# Shaping a minibinder for a GbsR/MarR family regulator

Our target is a GbsR/MarR family transcriptional regulator from Actinomycetes, possibly a single domain of it.

Target sequence: MPNARGASGASLPSDFPDSIAELFEAHGWPRLVGRVLAELMLAEPPFLSTVQLCDRLGTSKGHLSSAITVLKAMGMIERYGVAGSRRHHYRLTPDAFVRAMHAAARPSRTLAELADQALGDVPAGSRTHDELTRMRDFYRFLAQRFPELVAEFEAQSR

Starting binder: MSEEKKEKLQKLYNRFQKFYEDFFKEVKEKFGLSDEEVEILKKMMASIFIIMFLSQAYAILRS

Every structure and outcome you will meet is a computed prediction, untested in the laboratory.

## 1. Glu21Asp/Tyr58Phe

The way I see it, Glu21Asp/Tyr58Phe is a predicted non-event for binding, so the starting design remains our parent, the best design so far. Binder position 21, in the first helix, hardly reaches the target. In the second helix, phenylalanine keeps tyrosine's contacts with target Met41, Leu92 and Phe97, suggesting that the hydroxyl is dispensable.

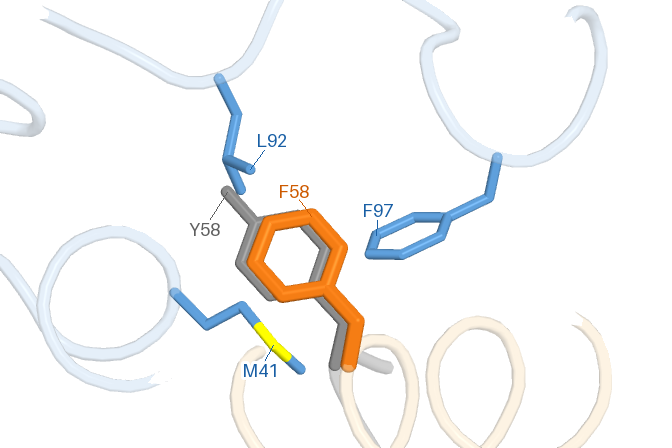
Tyr58Phe beside target Met41, Leu92 and Phe97, with the old side chain gray, the new one orange and target residues blue. Dashes in these pictures mark polar contacts in a single prediction; a bond that most other predictions lack is treated as absent in the text.

## 2. Leu54Asn

With Leu54Asn, predicted association is disfavored relative to the parent, which stays. This second-helix leucine nestles among target Ile20, Phe24, Met41 and Phe97, whereas asparagine reaches only Phe97. A polar amide is probably a poor fit for such greasy surroundings.

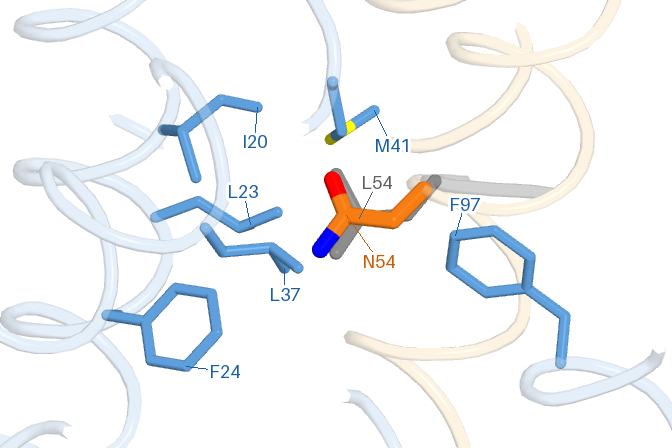
Leu54Asn among target Ile20, Phe24, Met41 and Phe97.

## 3. Leu61Val

The Leu61Val variant performs on par with the parent in the model and is not kept. Near the binder's C-terminus, the shorter valine gives up target Met41 but holds target Phe16 and Leu42, which seems to be enough.

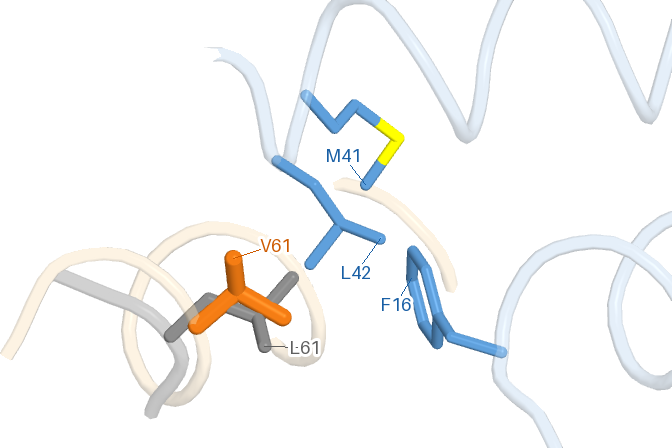
Leu61Val with target Phe16, Met41 and Leu42.

## 4. Met1Asn

I read Met1Asn as making no predicted difference, and we leave it behind. The binder's N-terminal methionine only grazes target Phe16, and asparagine finds no lasting partner, so little appears to be at stake.

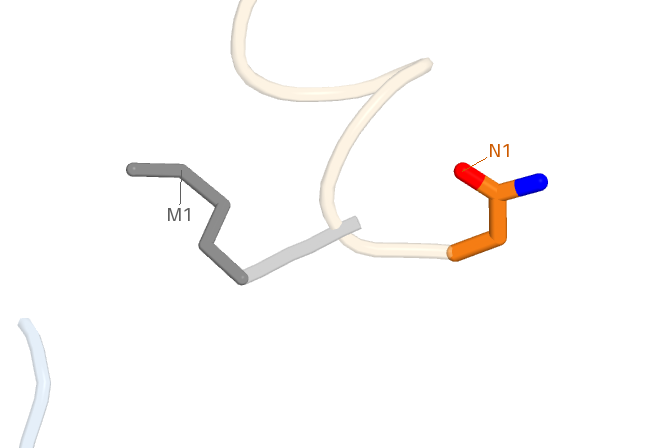
Met1Asn, with the old binder laid onto the new pose and no target residue near enough to draw.

## 5. Phe16Leu/Ile50Leu

For Phe16Leu/Ile50Leu, predicted association is favored, giving us a new parent. In the second helix, Leu50 retains isoleucine's contacts with target Phe24, His27 and Trp29 and adds target Leu23. In the first, binder Leu16 keeps target Phe153 and picks up target Met1. This trial alone cannot tell us which substitution helps.

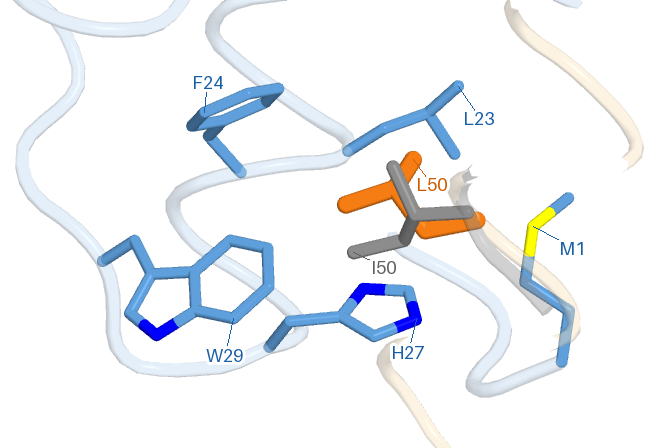
Ile50Leu with target Leu23, Phe24, His27 and Trp29.

## 6. Glu26Val/Tyr58Met

Against the target, Glu26Val/Tyr58Met is predicted to do worse than the parent, so we drop it. Valine removes the first helix's salt bridge to target Arg145. Methionine at 58 still meets target Met41 and Phe97 but misses Leu92, which both aromatic rings reach. Either loss could be responsible.

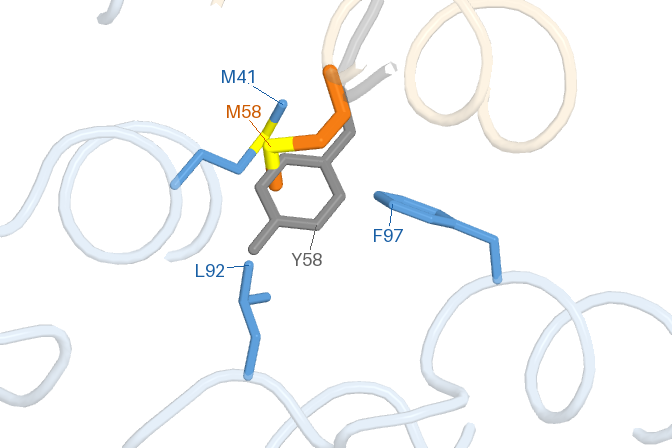
Tyr58Met beside target Met41, Leu92 and Phe97.

## 7. Leu16Phe

As I see it, Leu16Phe is a predicted gain for binding, and we carry it forward. The restored ring keeps target Phe153 and trades target Met1 for His27, perhaps bridging the two helical surfaces better than leucine can. Notice that our parent now differs from the start only by Ile50Leu, so that substitution earns the credit for the earlier gain.

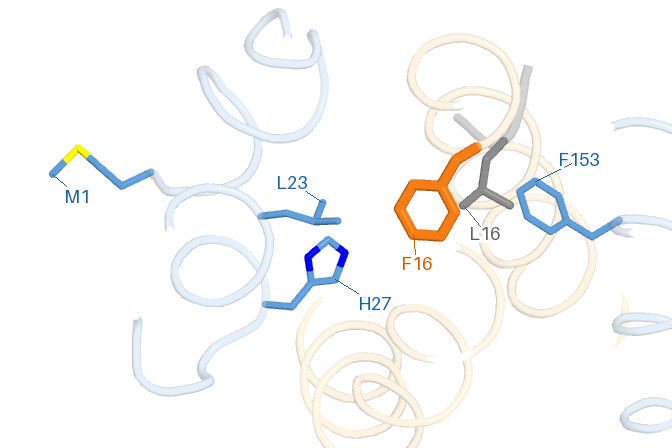
Leu16Phe with target Met1, Leu23, His27 and Phe153.

## 8. Ala57Val

With Ala57Val, predicted association is strongly disfavored, and the parent stands. This second-helix alanine just brushes target Phe16 and Met41, while valine presses against both. Why would more contact hurt? Binder Leu9 loses target Phe16, and binder Tyr20 and Leu50 lose target His27, so I suspect the branched side chain wedges the surfaces apart.

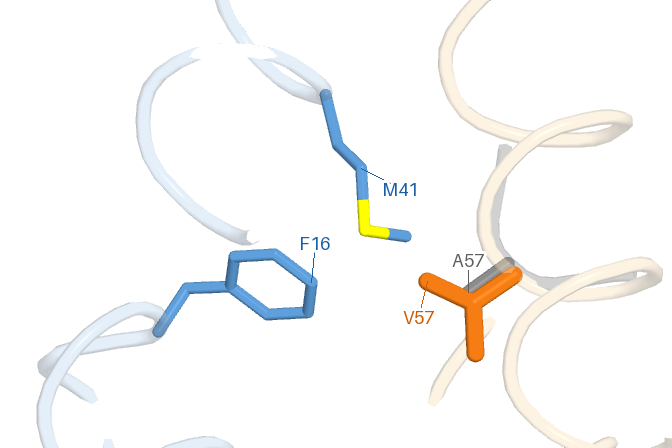
Ala57Val beside target Phe16 and Met41.

## 9. Phe23Leu

The Phe23Leu variant performs far worse than the parent in the model and is discarded. In the first helix, leucine keeps phenylalanine's contact with target Leu149 and even adds Phe146. The ring's shape may matter, but the contacts do not explain so large a drop.

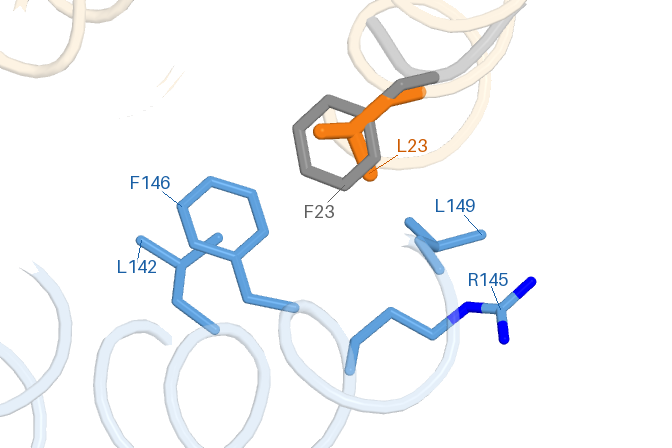
Phe23Leu with target Leu142, Arg145, Phe146 and Leu149.

## 10. Phe53His

To my eye, Phe53His is a large predicted loss, so we keep phenylalanine. That second-helix ring lies against target Ile20 and Leu23, and histidine holds only Leu23. A smaller, more polar ring probably suits these aliphatic neighbors poorly. Farther along, binder Arg62 also loses its salt bridge to target Glu44.

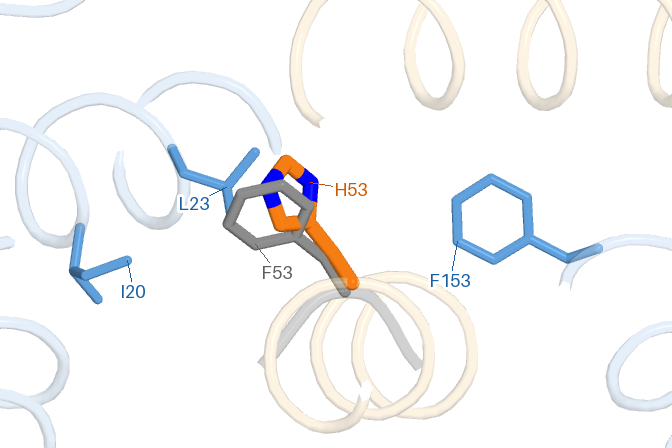
Phe53His with target Ile20, Leu23 and Phe153.

## 11. Val27Thr/Leu61Val

For Val27Thr/Leu61Val, predicted association is favored over the parent, and both substitutions go forward. In the first helix, threonine gives up valine's contact with target Phe138, while Val61 again keeps target Phe16 and Leu42 without Met41. Elsewhere, binder Arg15 gains a hydrogen bond to target Ser157. Leu61Val alone was neutral, but on a different parent, so we cannot assign the credit, and the local contacts offer no clear explanation.

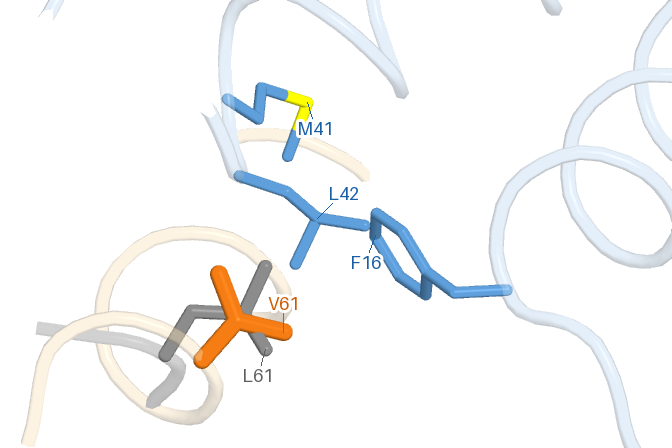
Leu61Val with target Phe16, Met41 and Leu42.

## 12. Met44Phe

In the model, the Met44Phe variant runs level with the parent and is not adopted. This second-helix methionine touches target Tyr139, and phenylalanine adds Pro107, Ser108, Leu111 and Leu142. Meanwhile binder Leu41 loses target Leu142. There seems to be room for a ring, but filling it brings no net benefit.

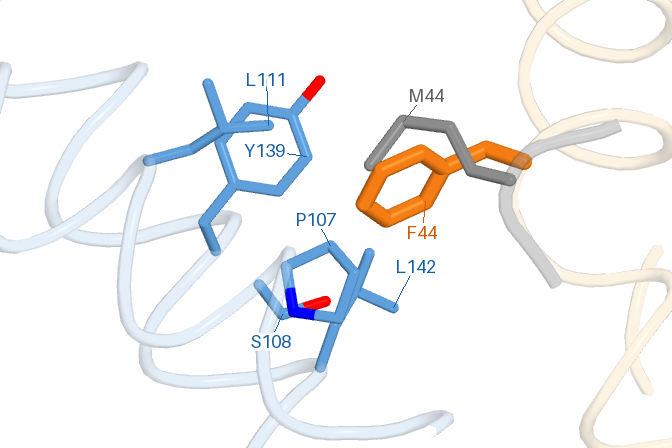
Met44Phe among target Pro107, Ser108, Leu111, Tyr139 and Leu142.

## 13. Ile48Arg

The way I see it, Ile48Arg is a predicted gain, and it becomes the parent. Isoleucine, in the second helix, makes nonpolar contacts with target Met101, Ala104, Phe146 and Val150. Arginine keeps Ala104 and Phe146, and hydrogen-bonds to Ser108 and the backbone of Ala104. Its long stem can supply packing while its tip finds polar partners, which plausibly pays for placing a charge here.

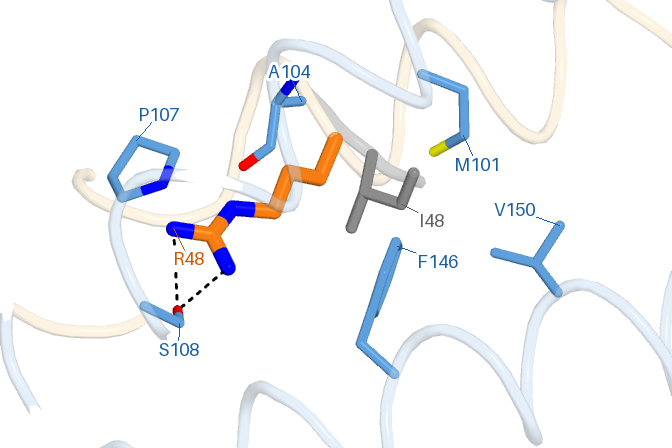
Ile48Arg with target Met101, Ala104, Ser108, Phe146 and Val150.

## 14. Met52Val/Ser55Ala

With Met52Val/Ser55Ala, predicted association falls below the parent's, and neither substitution is kept. Both sit in the second helix. Valine retains target Val150 and Phe153 and adds Phe146, while alanine, like serine, touches target Phe97. Binder Phe16, however, loses target Leu23 and Phe153. The packing may have shifted unfavorably, though we cannot say which change is responsible.

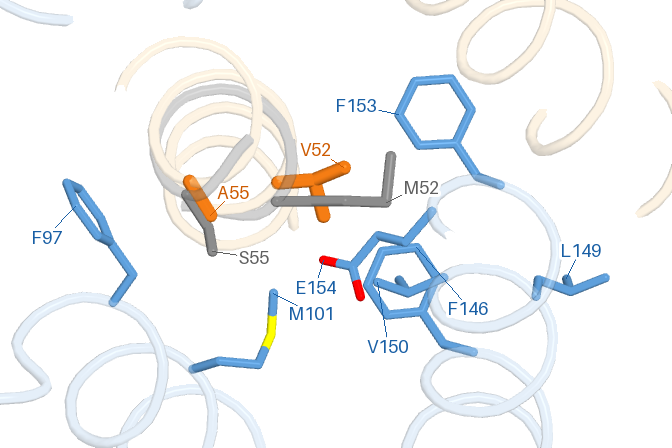
Met52Val/Ser55Ala with target Phe97, Phe146, Val150 and Phe153.

## 15. Phe23Trp/Leu41Ala

The Phe23Trp/Leu41Ala variant is predicted to fare far worse, so the parent stays. Tryptophan keeps target Arg145 and Leu149 but exchanges Leu142 for Phe141. In the second helix, alanine still meets target Phe138, with much less side chain to offer than leucine. Together with Phe23Leu, this hints that position 23 fits phenylalanine specifically, although Leu41Ala could account for this drop.

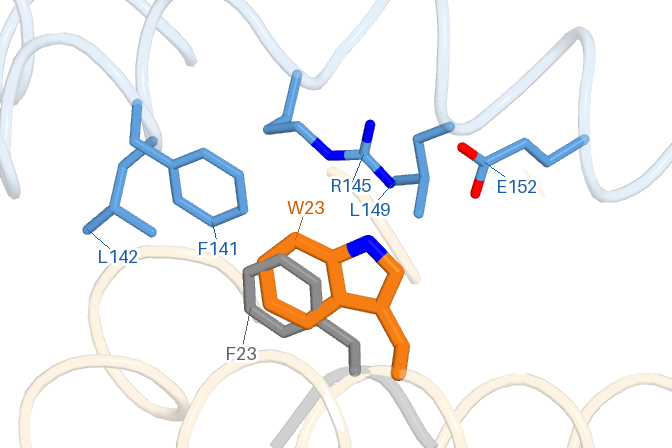
Phe23Trp with target Phe141, Leu142, Arg145 and Leu149.

## 16. Asn14Glu/Gln17Glu

I read Asn14Glu/Gln17Glu as neutral for predicted binding, and the parent is unchanged. In the first helix, asparagine only skims target Ala10, and glutamine target Ala7 and Leu23. Both glutamates merely brush Ala10, so the added charges apparently have little to engage.

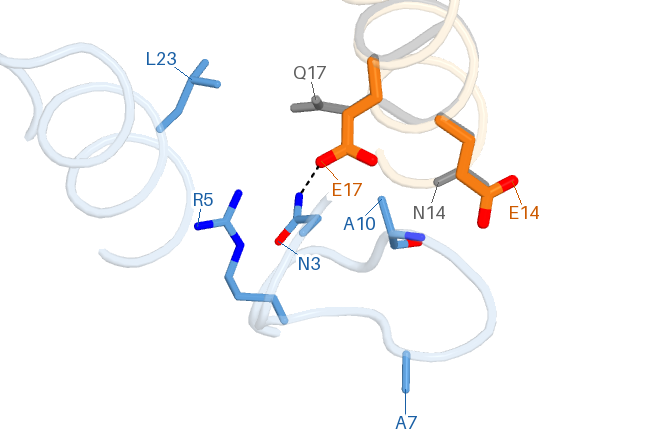
Asn14Glu/Gln17Glu near target Ala7, Ala10 and Leu23.

## What this target wants from a binder

Our best design carries Val27Thr/Ile48Arg/Ile50Leu/Leu61Val. It is predicted to bind far better than the start, with a confidently modelled interface.

Final binder: MSEEKKEKLQKLYNRFQKFYEDFFKETKEKFGLSDEEVEILKKMMASRFLIMFLSQAYAIVRS

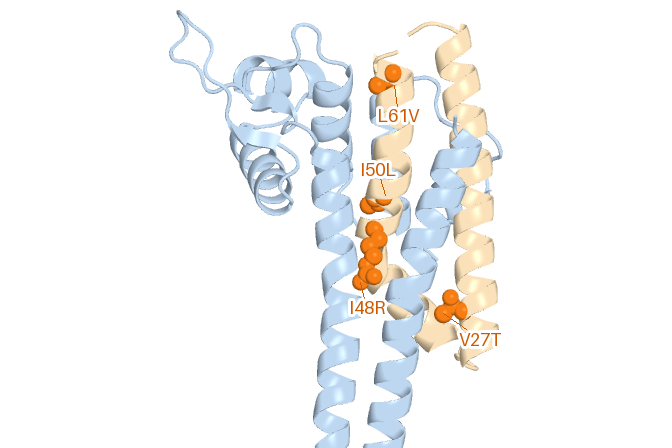
The whole final complex, with the target pale blue, the binder pale orange and side chains that differ from the start as orange spheres.

The predictions favor a largely hydrophobic interface built from both binder helices. On the first, they favor phenylalanine at 16, between target His27 and Phe153, and at 23, against target Leu149. On the second, they favor Leu50, Phe53 and Leu54 against the nonpolar patch around target Ile20, Leu23 and Phe24. An aromatic ring appears to suit position 58, beside target Leu92 and Phe97.

Polar groups are favored where they have partners, most clearly binder Arg48 with target Ala104 and Ser108. The best design also retains salt bridges from binder Glu26 to target Arg145 and from binder Arg62 to target Glu44, though neither is tested alone. Binder positions 1, 14, 17, 21, 44 and 61 tolerate the changes tried.

The predictions argue against polar replacements at 53 and 54, against resizing Phe23, and against enlarging Ala57. Above all, they favor fit over sheer contact, since a side chain that touches more of this target often does no better.